# Shaping a nanobody against a DUF4404 protein

Our target is a DUF4404 domain-containing protein from Planctomycetota, possibly just one domain of it: MSHKELNEALEIVRRELSSNEQLDPTDVARLRSTMEQIETALQHQPQNSESLSENVTSAASSFEQSHPRLTETLGQIADMLQQMGI

Our starting binder is this nanobody: QVQLVETGGGLVQPGGSLRLSCTASGFIFRFFSMNWVRQAPGKGLEWLSGISGIGTTTYYVDSVKGRFTISRDNAKNTLYLQMNSLQPDDTAVYFCARPSPIRGYLGSGYSYWGQGTQVTVSS

Predicted complex (target, then binder):
Amino acid sequence: MSHKELNEALEIVRRELSSNEQLDPTDVARLRSTMEQIETALQHQPQNSESLSENVTSAASSFEQSHPRLTETLGQIADMLQQMGI
Amino acid sequence: QVQLVETGGGLVQPGGSLRLSCTASGFIFRFFSMNWVRQAPGKGLEWLSGISGIGTTTYYVDSVKGRFTISRDNAKNTLYLQMNSLQPDDTAVYFCARPSPIRGYLGSGYSYWGQGTQVTVSS
């Protein structure tokens, strides 16, 4: 697995967050913070202090009723992070 | 890790019914859309039906509309295909699949699926 696929998934999420004004600002802020943590971890390869996969899963739950495609992309990000051990 | 296990296949006569089940593990099932596909003897894979993660939107190929019904029970991590009015042309191995919307993940259109369950429609 390469970081390319993860970065593509993250970019899809970024575009959805920027274009969809129906999203709860608190949920958006939490998700953006988690995405920044992922990007930082990919550059520095830190050992986890908190599971990024679990954080993505938690954030995705806020969207599962209203935004099924966003939820699915976040689910795939969580899977990729879990395979990477972060 | 991701695991999909299909069950419920068997031998039925034309006009009969079967209900297939697919049990999922290793991922948060309710987050993902799911598909049924089949492979008839000597043929390629044929997409049949899809369902959204929460189960509110369903899709069917024209040849099975009105005869097959896709559903899911997210509390049981299980996907279903109710097949009615079965005909010999429905004979195939049936797979449940988790599609990948990310083209670069495992290649275009690649998904996870199980080992399949055999459905045979014969007099």
């Amino acid at each position: 697995m390469s970081h390319k696929e993860l970065n593509e998934a993250l970019e899809i999420v970024r575009r959805e967050l920027s274009s969809n004004e129906q999203l709860d600002p608190t949920d958006v802020a939490r998700l953006r913070s988690t995405m920044e943590q992922i990007e930082t971890a990919l550059q520095h390869q830190p050992q986890n202090s908190e599971s990024l996969s679990e954080n993505v899963t938690s954030a995705a739950s806020s969207f599962e009723q209203s935004h099924p495609r966003l939820t699915e992309t976040l689910g795939q990000i969580a899977d990729m992070l879990q395979q990477m051990g972060i | 890790q991701v695991q999909l296990v299909e069950t419920g296949g068997g031998l039925v006569q034309p006009g009969g019914s079967l209900r297939l089940s697919c049990t999922a593990s290793g991922f948060i099932f309710r987050f993902f859309s799911m598909n049924w596909v089949r492979q008839a003897p000597g043929k390629g894979l044929e997409w049949l039906s899809g369902i959204s993660g929460i189960g509110t939107t369903t899709y069917y190929v024209d040849s099975v509309k009105g005869r097959f019904t896709i559903s899911r029970d997210n509390a049981k991590n299980t996907l279903y295909l109710q097949m009615n009015s079965l005909q010999p042309d429905d004979t195939a191995v049936y797979f449940c699949a988790r599609p990948s919307p990310i083209r670069g993940y495992l290649g275009s259109g690649y998904s996870y699926w199980g080992q399949g369950t055999q459905v045979t429609v014969s007099s």

The site is helical and rich in acidic side chains, including the target's E5, E8, E64, E72 and D79. The nanobody's CDR1 loop lies along the target from T57 to Q76, CDR2 touches Q65, and CDR3 reaches E5, A9, Q76 and D79. We number each chain sequentially, without an antibody scheme.

Every structure and binding outcome here is computed, not measured. Each design mutates the best one so far, which we call the incumbent.

## Design 1

We begin in CDR3 with P101A, I102V, G104Y and Y105S. P101 rests on the target's Q76, I102 on its A9 and Q76, and Y105 on its E5, while G104 has no steady partner.

Predicted binding is about the same, so the incumbent stays. A101 makes a backbone hydrogen bond to target Q76, V102 meets E5 and A9, and S105 hydrogen-bonds to E8. Gains and losses may simply cancel.

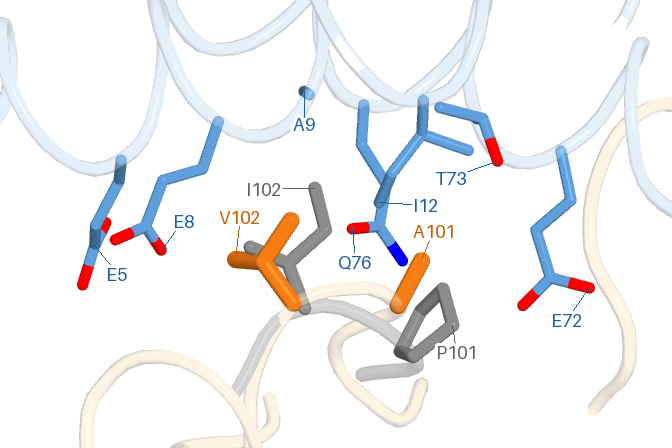
I102V and P101A near target E5, A9 and Q76, with old side chains gray, new ones orange and target residues blue. Only one of the repeated predictions is pictured each time, with dashes for its possible hydrogen bonds; some don't hold up in repeat predictions, and the text doesn't count them.

## Design 2

Next come F32T, R98K, G104L and L106K. F32 covers the target's E72, G75 and Q76, and R98 forms a salt bridge with its D79. The other two make no lasting contact.

These mutations are expected neither to help nor to hurt, and we leave them behind. T32 only grazes target E72, and K98 loses the bridge. The binder shifts, bringing its F31 onto target G75, which may compensate.

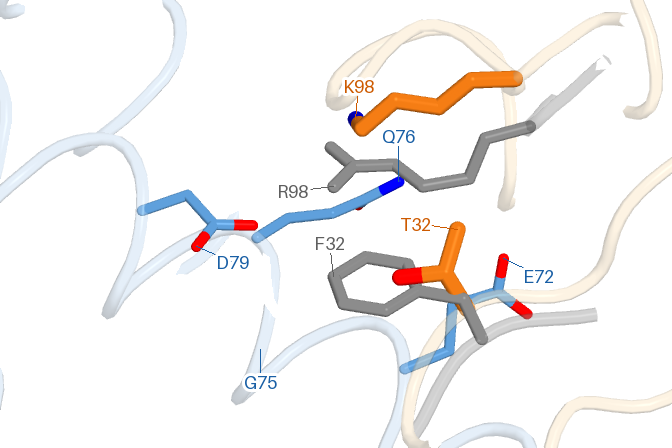
F32T and R98K beside target E72, G75, Q76 and D79.

## Design 3

Now consider I28F, S33Y, I102L and G104Y. I28 leans on target T57, S33 hydrogen-bonds to target E72, I102 touches A9 and Q76, and G104 is free.

This design is predicted to bind far more weakly, with no reliable pose. Tyrosine may be too large for serine's place against target E72, though the other mutations could contribute.

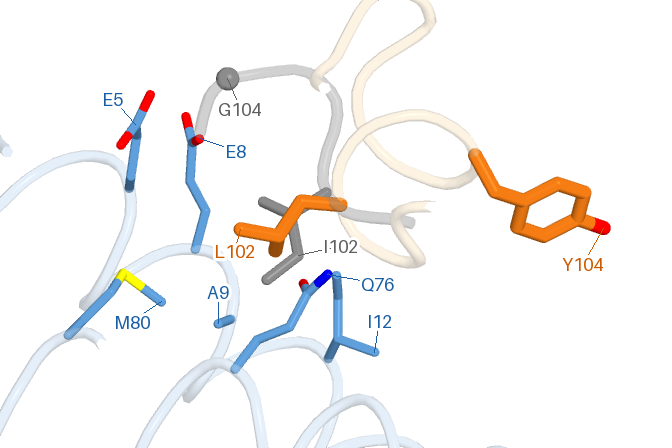
I102L and G104Y with target E5, A9, I12 and Q76.

## Design 4

I102L returns, alongside I54T, P101Q and Y105F. The original I102 and P101 share the target's Q76, while I54 touches its Q65 and Y105 its E5.

Predicted stability hardly moves, and we keep the incumbent. Q101 gains a hydrogen bond to target E72 and L102 keeps A9, but T54 and F105 lose packing. Leucine at 102 seems tolerable, making it an unlikely culprit in design 3.

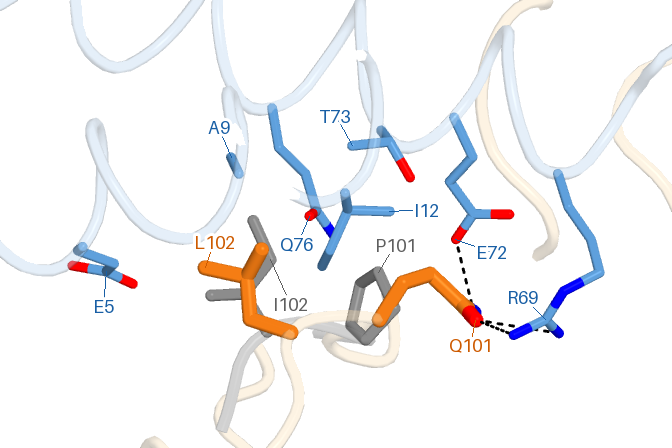
I102L and P101Q near target A9, E72 and Q76.

## Design 5

P101V and I102V put valines where proline touches target Q76 and isoleucine touches target A9 and Q76.

The pair is predicted to stabilize the complex, giving us a new incumbent. V101 nestles against the target's E72, T73 and Q76, with a backbone hydrogen bond to Q76, while V102 meets its E8 and A9. Replacing proline frees a backbone NH, and compact branched side chains plausibly fit these helices well.

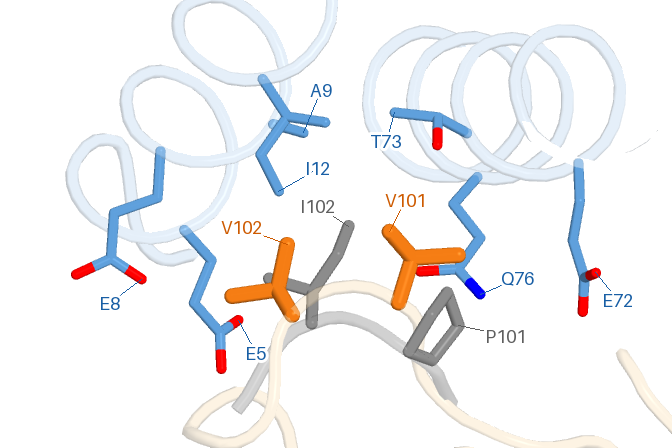
I102V and P101V among target E8, A9, E72, T73 and Q76.

## Design 6

Next door we have P99R and S100N. P99 makes a backbone hydrogen bond to target Q76, which S100 only brushes.

The result is predicted to bind more tightly, and both mutations carry forward. N100 hydrogen-bonds to the target's E5 and Q76, apparently reaching farther than serine can. R99 sits near the like charge of target R69, so asparagine looks the likelier contributor, though it is not tested alone.

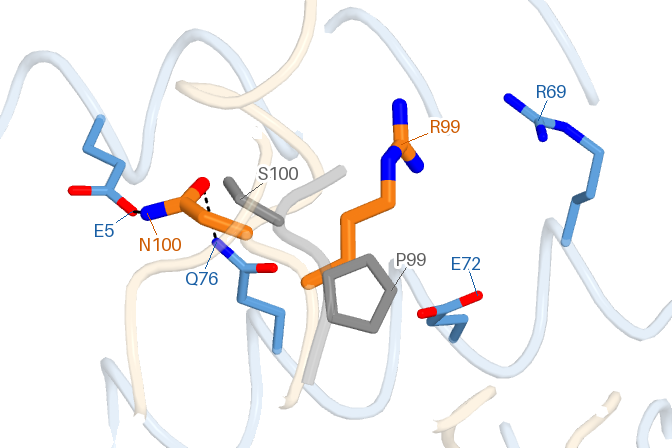
P99R and S100N with target E5, R69, E72 and Q76.

## Design 7

What about R30G and R98E? R30 hydrogen-bonds to target S61 and forms a salt bridge with E64, while R98 pairs with target D79.

Together they are expected to hurt badly, and no dependable pose emerges. Glycine removes one charge pairing, and glutamate would turn the other into repulsion, probably a poor match for this acidic surface.

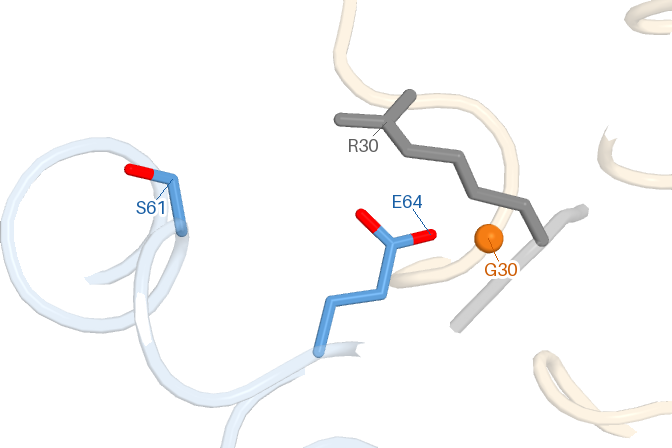
R30G beside target S61 and E64.

## Design 8

Here the mutations are F31T and R103Y. F31 spreads over the target's T57, A60, S61 and T71. R103 lies against its E5 and forms a salt bridge with its E8.

Much weaker binding is predicted. T31 reaches only target T71 and G75, and Y103 keeps E5 but loses the bridge. Both the missing ring at 31 and the missing charge at 103 could matter.

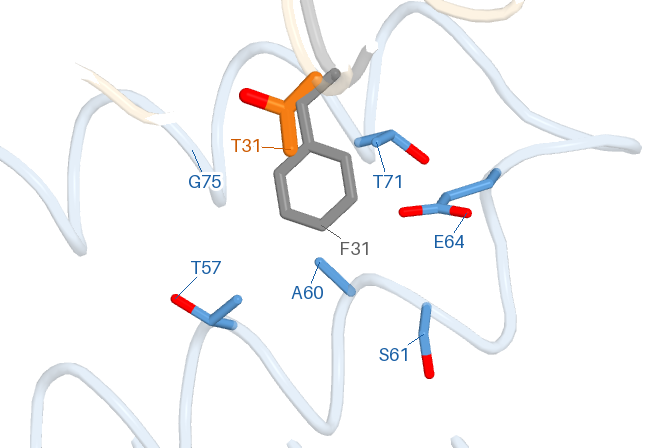
F31T among target T57, A60, S61, T71 and G75.

## Design 9

This design combines I28N, F31Y, V101H and V102Y. I28 and F31 share the patch around target T57, and the valines sit against the helices carrying target T73 and A9.

The set is predicted to destabilize the complex severely. Without a trustworthy pose we can only guess that rings are too bulky for the valines' places, or that Y31's hydroxyl is hard to bury.

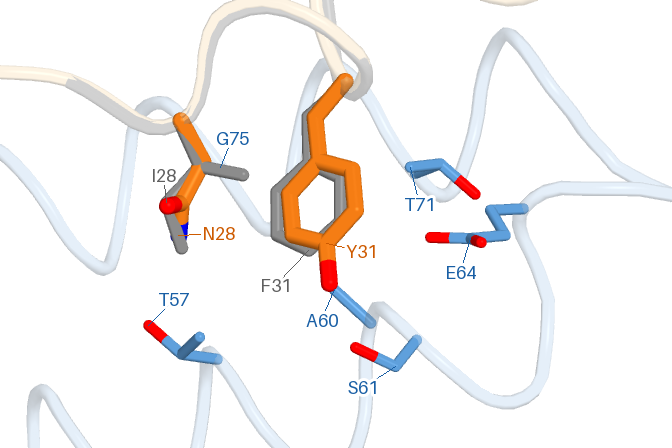
F31Y and I28N, laid onto the earlier design's pose, near target T57, A60, S61 and T71.

## Design 10

R30N and F32R move a positive charge along CDR1. In the incumbent, R30 holds target S61 and E64, and F32 covers target E72, G75 and Q76.

The move is expected to hurt greatly and leaves the pose uncertain. Asparagine cannot form the salt bridge, and a flexible arginine may be a poor substitute for a flat ring.

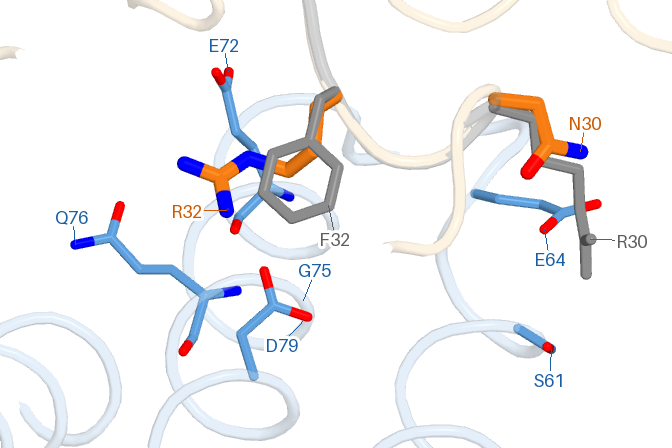
F32R and R30N, placed on the earlier design's pose, with target S61, E64, E72 and G75.

## Design 11

Now take F32Y and V102P. F32 lies over target G75 and its neighbors, and V102 touches target E5, E8 and A9.

The nanobody is predicted to bind far more weakly, with no settled pose. The added hydroxyl may not fit, or proline may distort CDR3.

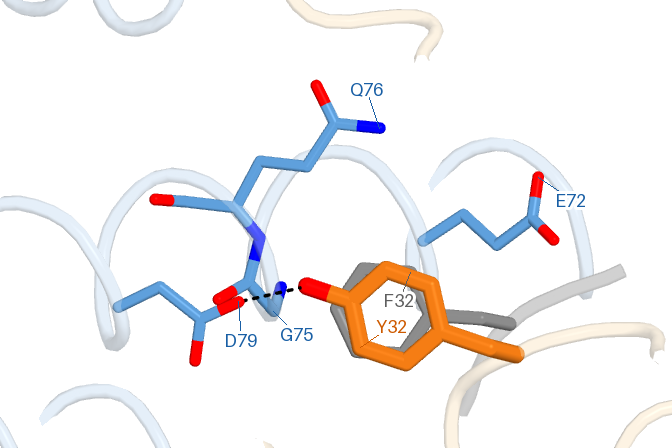
F32Y beside target E72, G75, Q76 and D79.

## Design 12

With F27Y and I54Q, we change a residue that skims target D79 and another that skims target E64 and Q65.

Predicted binding is essentially unchanged, so neither is kept. Y27 remains marginal, while Q54 gains a hydrogen bond to target Q65. At the rim, such a bond may be worth little more than one to water.

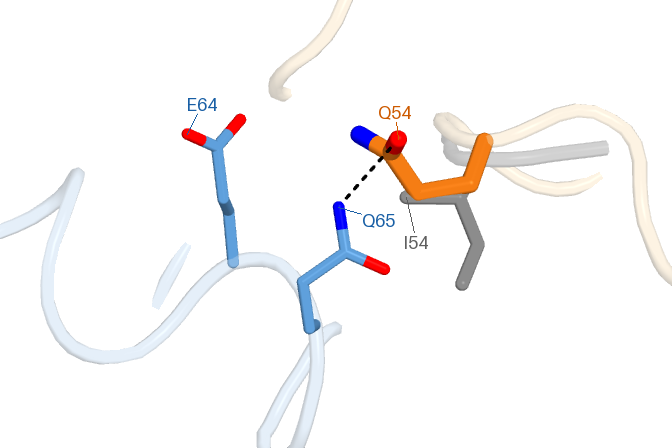
I54Q next to target E64 and Q65.

## Design 13

F32W enlarges the ring over target E72, G75 and Q76, and V101G removes the side chain against target E72, T73 and Q76.

Strong destabilization is predicted, and no clear pose remains. Tryptophan may crowd the helix, while glycine gives up packing and may loosen the loop.

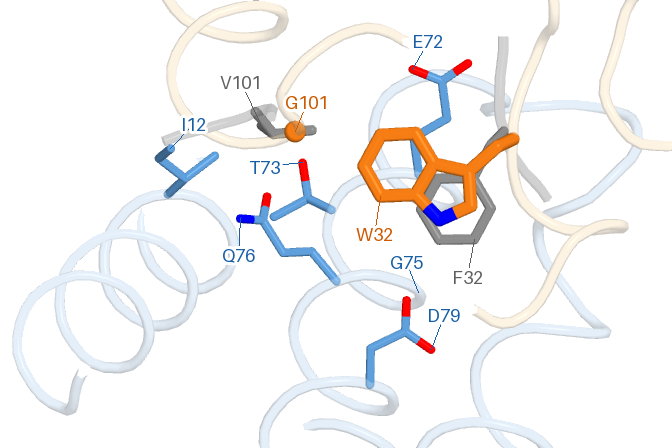
F32W and V101G with target E72, T73, G75 and Q76.

## Design 14

R98G and V101H change the arginine paired with target D79 and the valine against target E72, T73 and Q76.

This pair is expected to hurt a great deal, and the binder cannot be placed reliably. The lost salt bridge is one possible cause, but design 2 tolerates that loss in a shifted pose, so histidine's fit is also suspect.

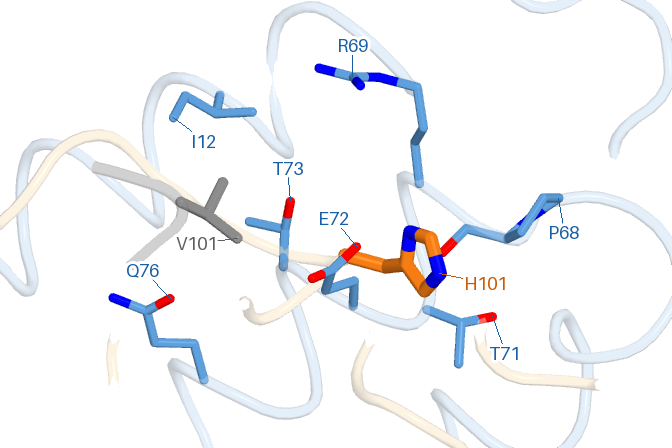
V101H, overlaid on the earlier design's pose, near target E72, T73 and Q76.

## Design 15

We turn to I54G and N100S. I54 lightly touches target E64 and Q65, and N100 hydrogen-bonds to target E5 and Q76.

The design is predicted to bind more weakly. G54 has no steady contact, S100 merely brushes target Q76, and the binder's R103 loses its bridge to target E8. Since R99 is still present, this supports N100 as the useful half of design 6, although I54G clouds the comparison.

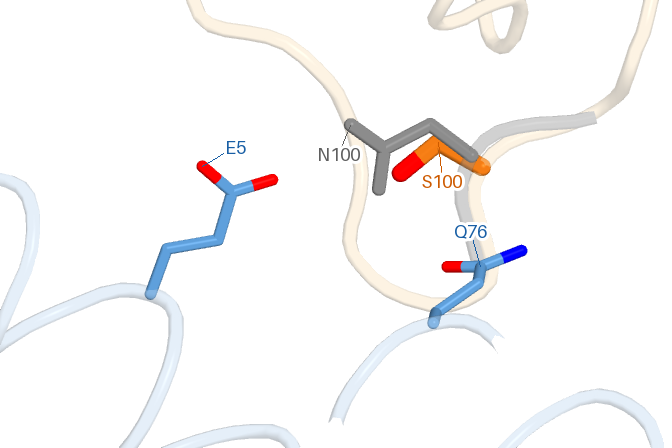
N100S with target E5 and Q76.

## Design 16

F31T, F32K, S33K and R103Y arrive together. The phenylalanines cover the target around T57 and G75, S33 hydrogen-bonds to its E72, and R103 pairs with its E8.

They are predicted to destabilize the complex greatly, leaving no credible pose. Even on an acidic target, added lysines apparently cannot make up for the packing and specific pairings removed.

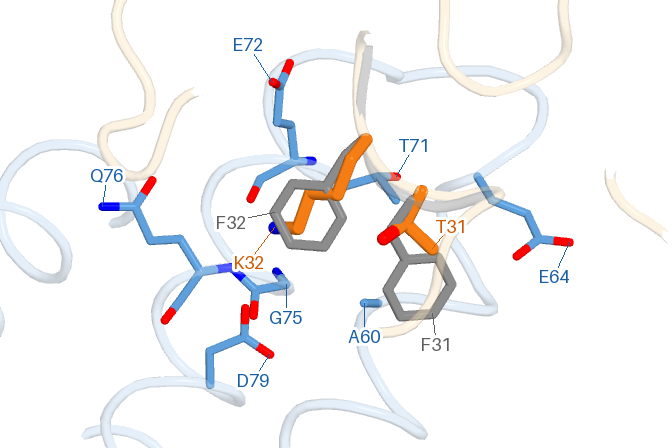
F31T and F32K, laid onto the earlier design's pose, near target A60, T71, E72 and G75.

## Design 17

Now we have F27L, I28T, I54S and G104P. F27 grazes target D79, I28 rests on target T57, I54 skims target E64 and Q65, and G104 has no steady partner.

The combination is expected to help, and it becomes the incumbent. None of the new residues makes a firm contact, but the binder's F31 gains target E64, and its V102 gains target Q76. Proline may stiffen CDR3 usefully, though the contacts cannot tell us which mutation matters.

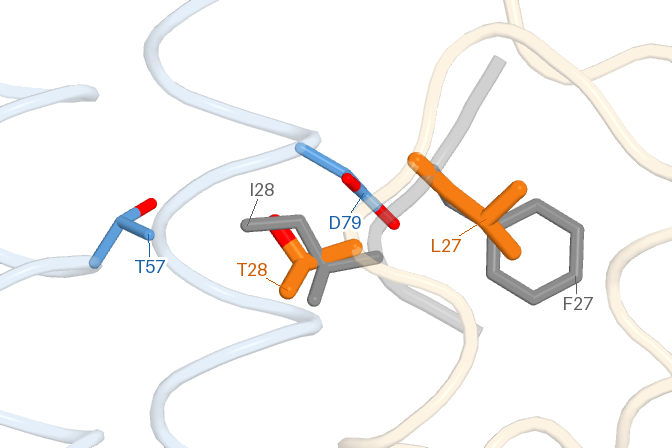
I28T and F27L beside target T57 and D79.

## Design 18

N100T and R103N replace the binder's hydrogen-bonding link to target E5 and Q76, and its salt bridge to target E8.

Weaker binding is predicted. T100 and N103 scarcely reach those partners, and both CDR3 valines lose some packing. The replacements probably lack the reach and, at 103, the charge.

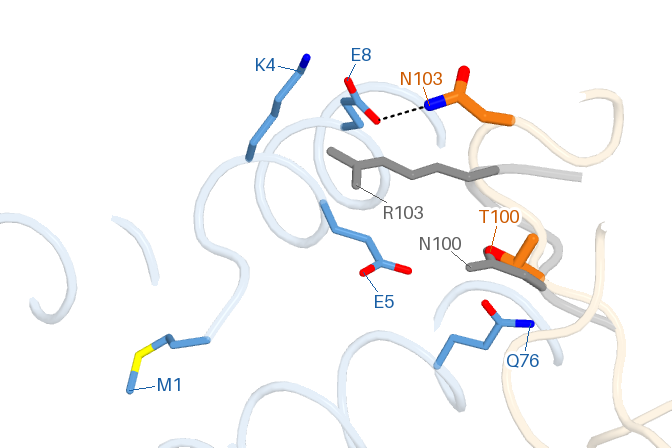
R103N and N100T near target E5, E8 and Q76.

## Design 19

F32W appears again, now with N100L. F32 covers target E72, G75 and Q76, while N100 bonds to target E5 and Q76.

This design is predicted to bind far more weakly, with an unresolved pose. Leucine is about asparagine's size but cannot make its side-chain hydrogen bonds, and tryptophan may again be too large.

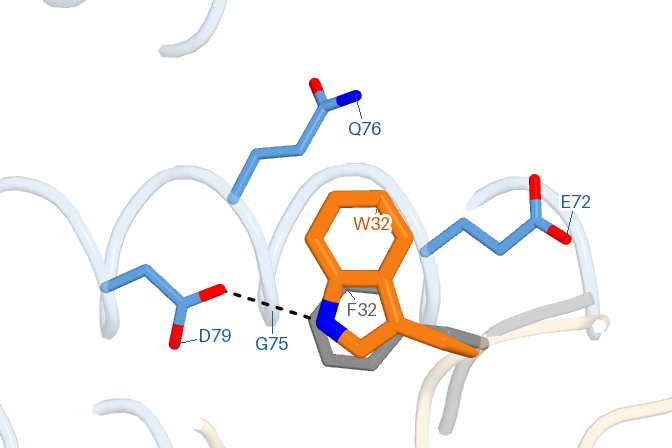
F32W against target E72, G75, Q76 and D79.

## What this target wants

The best overall is design 17, predicted to bind far more tightly than the start. It carries F27L, I28T, I54S, P99R, S100N, P101V, I102V and G104P.

Here is its sequence: QVQLVETGGGLVQPGGSLRLSCTASGLTFRFFSMNWVRQAPGKGLEWLSGISGSGTTTYYVDSVKGRFTISRDNAKNTLYLQMNSLQPDDTAVYFCARRNVVRPYLGSGYSYWGQGTQVTVSS

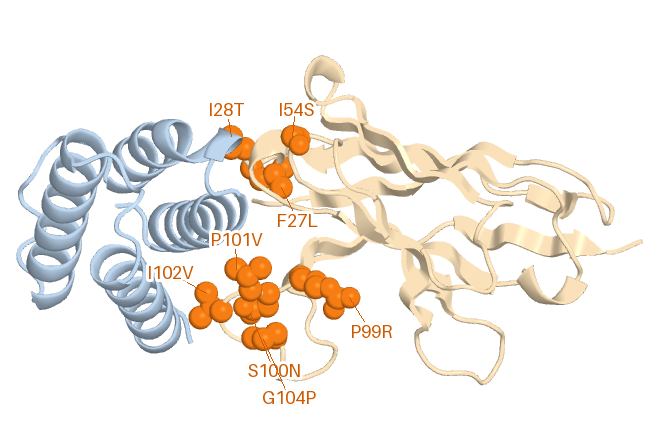
The final complex, with the target pale blue, the binder pale orange and side chains that differ from the start as orange spheres.

The predictions favor binder arginines at 30, 98 and 103, paired with the target's E64, D79 and E8. In CDR1 they favor phenylalanines at 31 and 32, lying on a surface that includes the target's small A60 and G75, and a small hydrogen-bonding serine at 33 for target E72. In CDR3 they favor asparagine at 100, linking target E5 and Q76, followed by compact valines at 101 and 102. Binder positions 27, 54 and 104 are more forgiving.

Because the mutations come in groups, these individual preferences remain inferences. Still, the predictions steer us away from stripping out those arginines, enlarging the side chains at 32 or 33, losing the ring at 31, placing histidine or glycine at 101, or giving up the amide at 100.